# Reshaping a helical minibinder against an FeS cluster biogenesis protein

The starting design is a 93-residue minibinder that rests its first two helices against the target, an FeS cluster biogenesis domain-containing protein from Ligilactobacillus agilis. Every structure here is computed, as is every verdict on binding, and nothing has been measured.

Target sequence: MYLTVTTEAKEKLAPFADFDLLLDYDDGVGPLSKTGSCTLDGGFRIIAVKPGTYAKDYSETLDSDLGPVRYKDYTDMFMDNNMKLQINPVNKLLKLSGNSSGELTASVAIVDATNN

Starting binder: GEMDRIKEEIKKVAHRIARQMGPEHAIRFMRLAMRVMRLVYEIRNDGSSDELKEELREAYDELIRFLEEIGGDDPDIREFIELLRELMRIVLN

Computed backbone of the complex, before any changes:
């Protein structure tokens, strides 16, 4: 699998260049899960963490234009072999798409968990 | 291994099924399927327990009931159910 990241999307993630990035499907479970109602929306987030943090839960690695991105094993079920992270030119939100499935997440949250 | 093959086939069939569903059914399907796959991962990586196996059976049963309600005779849904049964035999035994 590979994650292509456009120049505008890289700029959004530039503050986290020295951190690990997680491609997190928010299924309501895991150490970074939100408690409460947000699980109804389901979708992918980008989470920045200290290097090596949560290695057990995010045990898989995805190659990308930002280097390695970690993810939860079982969430690859909803990924494509080729994915793209880009800015939607109309609403300026970060979005994730796949080459076979089309839009995977219309609004990808960037979560700063570097102090956890 | 055989589990990796089954997981790969499950992913392929799940994508076909989800594209056939309306958006509300697809969201529920994806959440139910992911719960099953998460419990399989936890049993394999954190060690099995009677508690985890019971949770997996409950998750599996809920997913099967949902699939049977929306399209019990659909060939892709039948294939997905058979792949899930194979996975359960490996993980629960």
């Amino acid at each position: 699998m590979y994650l292509t990241v456009t120049t505008e999307a890289k700029e959004k993630l530039a503050p986290f260049a020295d951190f690990d990035l997680l491609l997190d499907y928010d299924d309501g479970v895991g150490p970074l899960s939100k408690t409460g109602s947000c699980t109804l929306d389901g979708g992918f987030r980008i989470i920045a963490v200290k290097p090596g943090t949560y290695a057990k839960d995010y045990s898989e690695t995805l190659d990308s234009d930002l280097g390695p991105v970690r993810y939860k094993d079982y969430t690859d079920m909803f990924m494509d072999n080729n994915m793209k992270l880009q800015i939607n030119p109309v609403n300026k939100l970060l979005k994730l798409s796949g080459n076979s499935s089309g839009e995977l997440t219309a609004s990808v949250a960037i979560v700063d968990a570097t102090n956890n | 291994g055989e589990m990796d093959r089954i997981k790969e086939e499950i992913k392929k069939v799940a994508h076909r099924i989800a594209r056939q569903m309306g958006p509300e059914h697809a969201i529920r399907f994806m959440r139910l399927a992911m719960r099953v796959m998460r419990l399989v991962y936890e049993i394999r990586n954190d060690g099995s327990s009677d508690e985890l196996k019971e949770e997996l059976r409950e998750a599996y049963d809920e997913l099967i009931r949902f699939l049977e309600e929306i399209g019990g005779d659909d060939p892709d849904i039948r294939e997905f159910i058979e792949l899930l049964r194979e996975l359960m035999r490996i993980v629960l035994n």

On the binder's first helix, Lys11 forms a salt bridge with target Asp76, and His15 hydrogen-bonds to the backbone of target Met77. The second helix lays Met30, Ala33, Met34 and Met37 across a patch that includes target Tyr25, Tyr74, Met77 and Phe78. Farther along, binder Arg38 and Tyr41 meet target Tyr74.

Each variant is compared with the reference, meaning the best design so far. All replacements are in the binder.

## Isoleucine in place of Met34

How does a branched side chain fare here on the second helix? It is predicted to improve binding, and this variant becomes the reference. Isoleucine keeps methionine's partners, target Tyr25, Asp27, Tyr74 and Phe78, so its stiffer shape may simply suit this largely aromatic patch. Elsewhere, binder His15 gains a hydrogen bond to the backbone of target Met79.

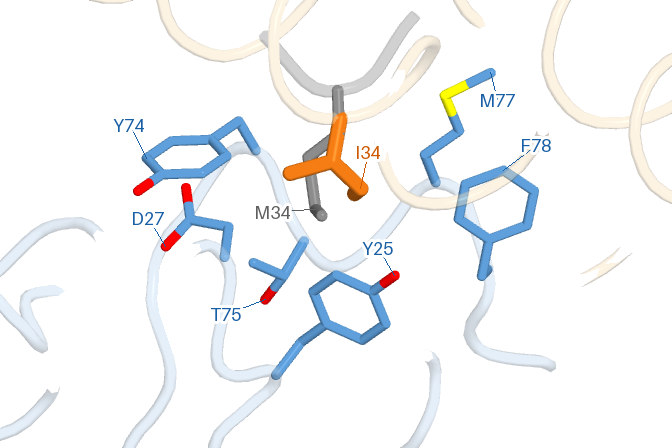
Isoleucine (orange, new) in place of Met34 (gray, old), with target residues including Tyr25, Tyr74 and Phe78 in blue. Only one of the repeated predictions is pictured each time, with dashes for its possible hydrogen bonds; the text follows the consensus of the predictions, so the two can differ.

## Tyrosine in place of Phe80

What does adding a hydroxyl to this fourth-helix ring do? The calculation disfavors it, and phenylalanine stays. Phe80 packs against target Met77, whereas tyrosine finds no lasting partner. A polar tip probably sits poorly beside that greasy side chain.

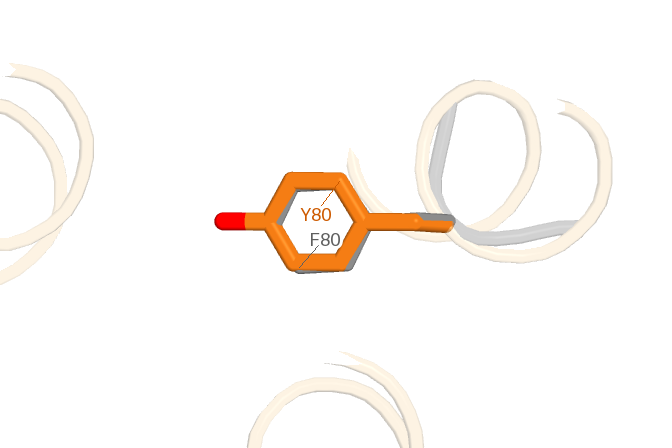
Tyrosine in place of Phe80, with the old binder laid onto the new pose and no target residue near enough to draw.

## Leucine in place of Ile10

Does moving a branch point matter on the first helix? The modelled interface improves, and Leu10 is carried forward. Both side chains only graze target Met77, so direct contact explains little. Leucine may settle the helix better, and binder His15 trades its hydrogen bond to target Met79 for one to target Asp80.

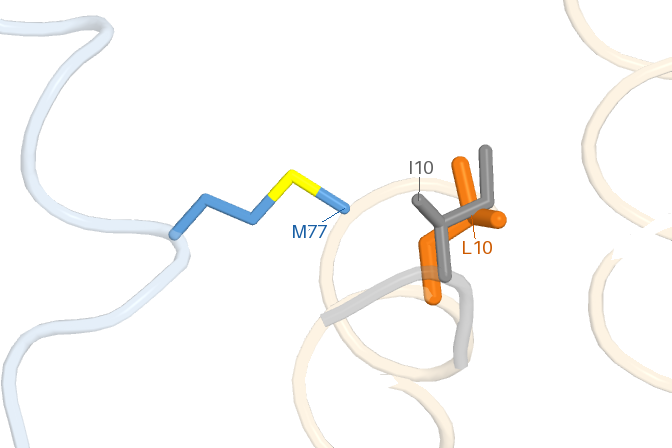
Leucine in place of Ile10, near target Met77.

## Methionine in place of Ala33

What happens with a longer side chain at this second-helix position? It is expected to reduce affinity, so alanine remains. Ala33 touches target Met77 and Phe78, but methionine reaches only Met77, and binder Phe29 loses Phe78 too. The extra bulk probably prevents a close approach.

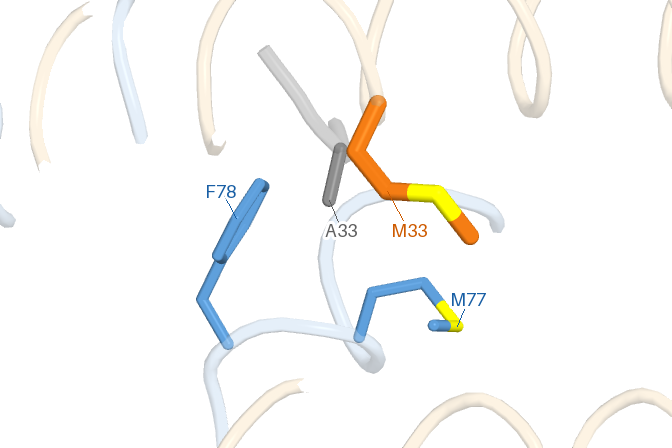
Methionine in place of Ala33, beside target Met77 and Phe78.

## Leucine in place of Ile34 and Phe80

Can leucine serve on both the second and fourth helices? Predicted binding is severely impaired, and the pair is dropped. In the reference, Ile34 meets target Tyr25, Tyr74 and Phe78, while Phe80 meets target Met77. The variant cannot be placed reliably on the target, and neither replacement can be singled out as the cause.

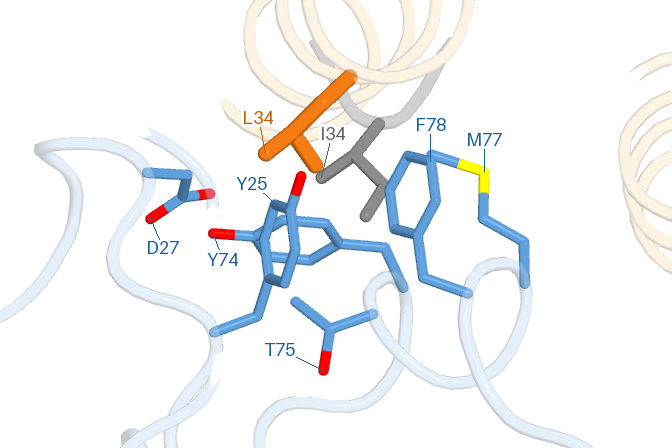
Leucine in place of Ile34, with target Tyr25, Tyr74 and Phe78.

## Leucine in place of Ala26, histidine in place of Arg31

What follows from these replacements early in the second helix? The calculation favors them, and both join the reference. Arg31 only skims target Tyr25. His31 hydrogen-bonds to that residue through its own backbone, bonds to the backbone of target Thr39, and packs against target Thr39 and Leu40. Leu26 brushes target Glu103, where alanine had no regular contact. Histidine looks the likelier contributor, though neither is tried alone.

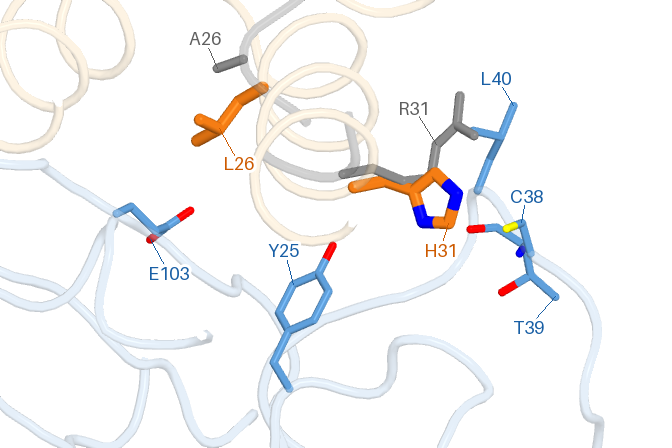
Histidine in place of Arg31 and leucine in place of Ala26, with target Tyr25, Thr39, Leu40 and Glu103.

## Leucine in place of Ile6

How does this replacement near the start of the first helix fare? Predicted binding is essentially unchanged, and Ile6 stays. Neither side chain engages the target. Binder His31 loses its bond to target Thr39 at no evident cost, suggesting that this bond matters little.

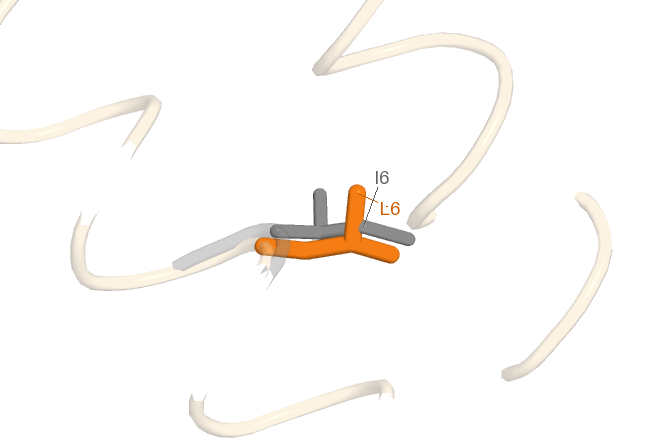
Leucine in place of Ile6, with no target residue near enough to draw.

## Serine in place of Gly22, glutamine in place of Ile27, aspartate in place of Asn45

What comes of a polar replacement in a loop together with two on the second helix? The trio is expected to enhance affinity and is carried forward. Ile27 only grazes the target, whereas glutamine packs against target Asp41 and hydrogen-bonds to its backbone, a plausible source of the gain. Position 22 stays out of contact, and Asp45 brings a like charge near target Asp73. The shared result therefore does not show that each replacement helps.

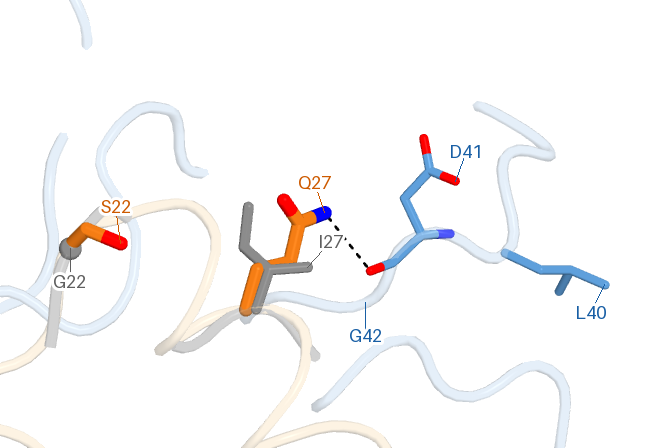
Glutamine in place of Ile27 and serine in place of Gly22, with target Leu40, Asp41 and Gly42.

## Tryptophan in place of Met30

What does a large ring do in the middle of the second helix's binding face? The modelled interface deteriorates sharply, so methionine is kept. Met30 spans target Tyr25, Phe78 and Leu104, while tryptophan retains only Phe78. Binder Ala14 and His15 also lose contacts, as though the rigid ring displaces the first helix.

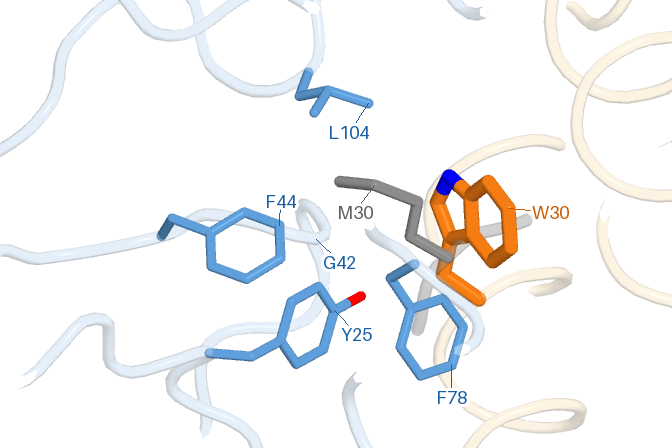
Tryptophan in place of Met30, with target Tyr25, Phe78 and Leu104.

## Lysine in place of Arg19, aspartate in place of Leu26

How does this pair, one on each of the first two helices, affect the design? It is predicted to impair binding and is set aside. Lys19 packs against target Ser100, which arginine only brushes. Asp26 gives up leucine's light contact with target Leu104 and stays near target Glu103, where like charges may repel. Binder His15 also loses its bond to the backbone of target Met77.

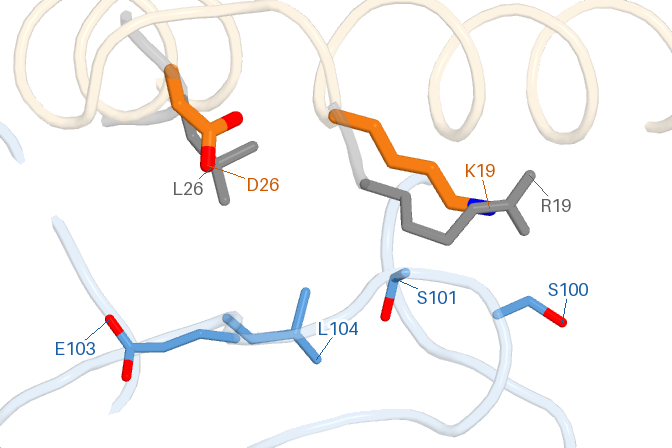
Lysine in place of Arg19 and aspartate in place of Leu26, with target Ser100, Glu103 and Leu104.

## Methionine in place of Arg44

What is the effect of removing this charge late in the second helix? The calculation is indifferent, and arginine stays. Arg44 forms a salt bridge with target Asp73, while methionine has no stable contact. The bridge appears to add little, perhaps because water competes for both charges.

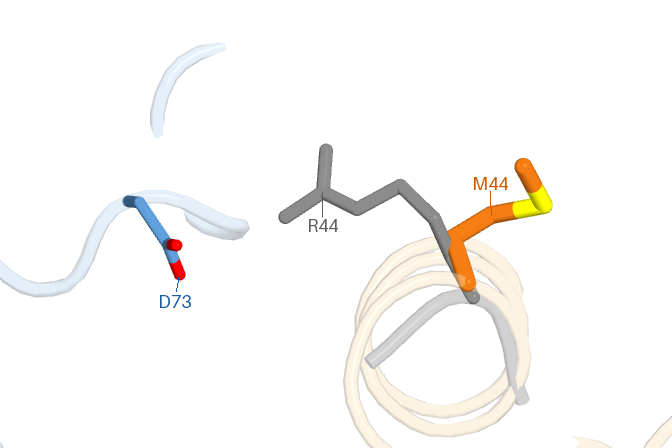
Methionine in place of Arg44, near target Asp73.

## Valine in place of Ala14 and Ile34, leucine in place of Met30

What happens when these nonpolar residues on the first two helices are reshaped together? The variant is strongly disfavored by the calculation, and the reference stands. Val14 only skims target Met77, against which alanine packs. Leu30 loses target Leu104, and Val34 exchanges target Thr75 for Asp27. Shape seems to matter beyond greasiness, though the blame cannot be divided.

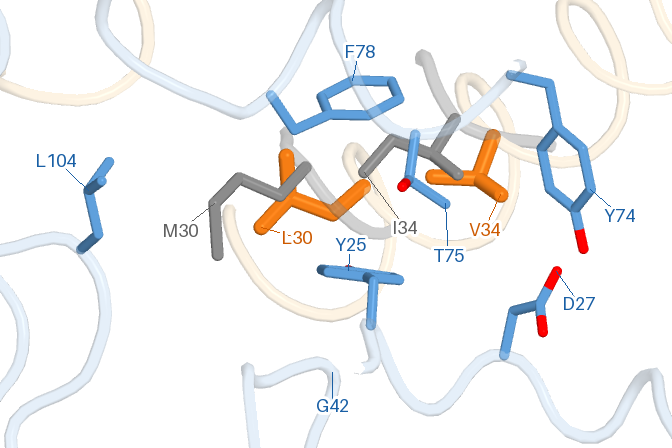
Valine in place of Ile34 and leucine in place of Met30, with target Tyr25, Tyr74, Phe78 and Leu104.

## Tyrosine in place of Phe29

How does a hydroxyl fare on this second-helix ring? Expected affinity holds about level, and Phe29 is retained. Either ring packs against target Phe78, so there seems to be room for the hydroxyl. A new salt bridge from binder Lys7 to target Asp76 brings no clear benefit.

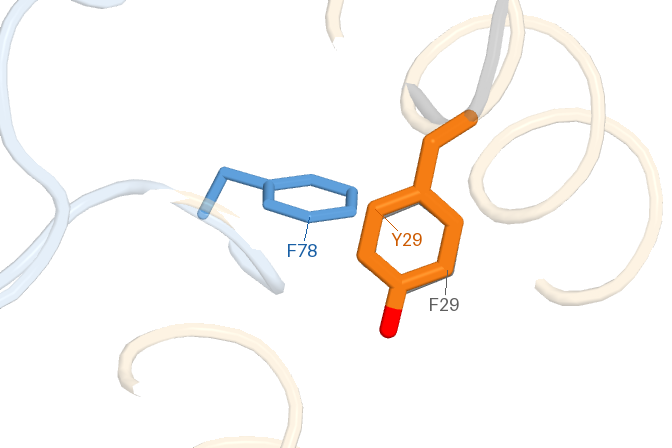
Tyrosine in place of Phe29, beside target Phe78.

## Serine in place of His15, phenylalanine in place of Met30, glycine in place of Tyr41

What results from shrinking a residue on each of the first two helices while adding a ring at position 30? Affinity is expected to fall steeply, and none is kept. Ser15 hydrogen-bonds to target Asp80 and Ser101 but lacks histidine's bonds to the backbone of target Met77 and Met79. Gly41 gives up tyrosine's packing against target Asp73 and Tyr74, and may loosen the helix. Phe30 keeps methionine's partners, which makes the smaller residues likelier causes, without proving it.

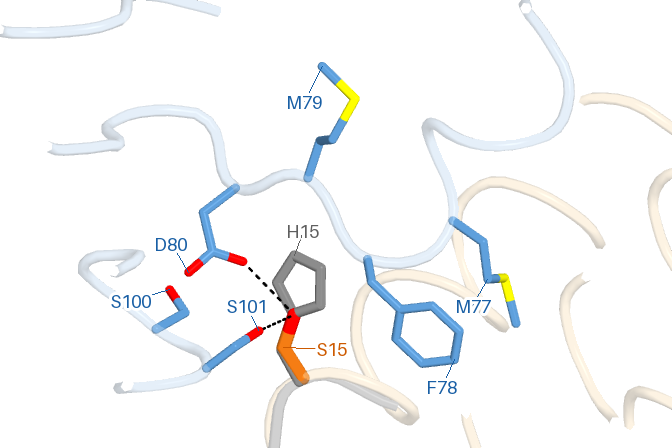
Serine in place of His15, with target Met77, Met79, Asp80 and Ser101.

## Arginine in place of Leu10, lysine in place of Met30, phenylalanine in place of Tyr41

What do two added charges and a lost hydroxyl do to the first two helices? Predicted binding suffers badly, leaving the reference unchanged. Arg10 packs against target Met77, which leucine only grazes, and Phe41 keeps tyrosine's partners. Lys30 loses target Leu104 and puts a charge beside target Tyr25 and Phe78. Burying it could be costly, although this variant does not isolate that effect.

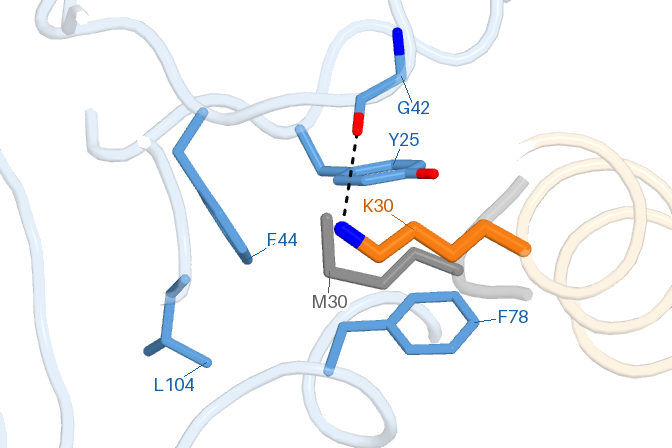
Lysine in place of Met30, with target Tyr25, Phe78 and Leu104.

## Lysine in place of Arg44

Does the kind of positive charge matter at this second-helix position? The modelled interface is about as good as before, and arginine remains. Lysine fails to keep the salt bridge with target Asp73. As with methionine, the bridge seems dispensable.

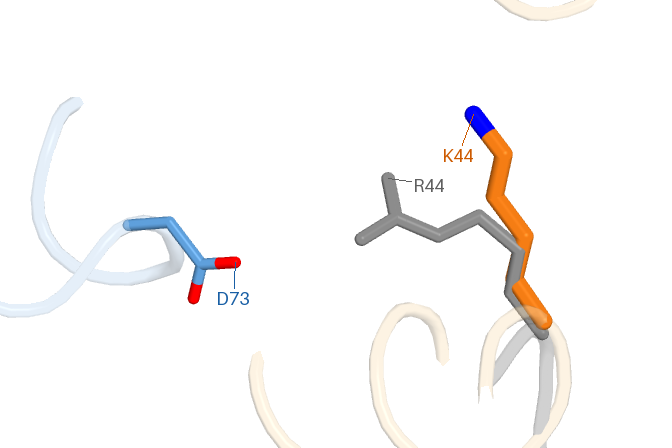
Lysine in place of Arg44, near target Asp73.

## Lysine in place of Arg19

What does this first-helix replacement do by itself? Predicted binding hardly moves, so Arg19 stays. Arginine brushes target Ser100 and Ser101, while lysine hydrogen-bonds to the backbone of target Asn99. This points to Asp26, alone or in combination, as the trouble in the earlier pair.

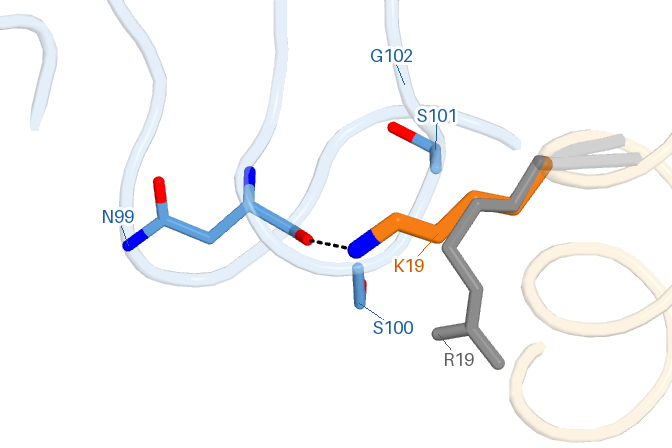
Lysine in place of Arg19, with target Asn99, Ser100 and Ser101.

## Arginine in place of Glu54

What does reversing a charge on the third helix do? The calculation shows no real preference, and glutamate stays. Neither residue makes lasting contact with the target, which probably explains the indifference.

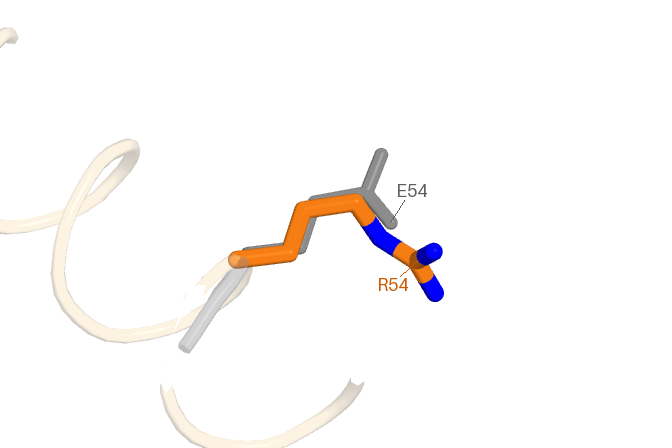
Arginine in place of Glu54, with no target residue near enough to draw.

## What this target wants from a binder

The best design carries Leu10, Ser22, Leu26, Gln27, His31, Ile34 and Asp45. It is predicted to bind far better than the starting design, with a confidently modelled interface.

Final binder: GEMDRIKEELKKVAHRIARQMSPEHLQRFMHLAIRVMRLVYEIRDDGSSDELKEELREAYDELIRFLEEIGGDDPDIREFIELLRELMRIVLN

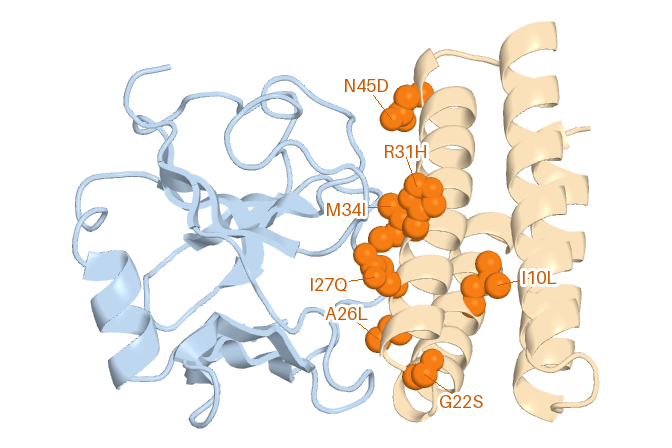
The final complex, with the target pale blue, the binder pale orange and side chains that differ from the start as orange spheres.

The predictions favor closely fitted nonpolar side chains around target Tyr25, Tyr74, Met77 and Phe78. On the binder, that means flexible methionine at 30, isoleucine at 34, small alanine at 33 and phenylalanine at 80, with either phenylalanine or tyrosine at 29. Leucine is preferred to isoleucine at 10.

Around this patch, the favored design uses binder His15, Gln27 and His31 for hydrogen bonds, mostly to the target's backbone, and retains Ala14 and Tyr41. The evidence for these comes from combined replacements and is less certain. Binder positions 6, 19, 44 and 54 tolerate the replacements tried.

The predictions argue against tryptophan at binder position 30, methionine at 33 and tyrosine at 80. More tentatively, they also discourage a charge at 30, an acid at 26 beside target Glu103, and the shrinking of binder His15 or Tyr41.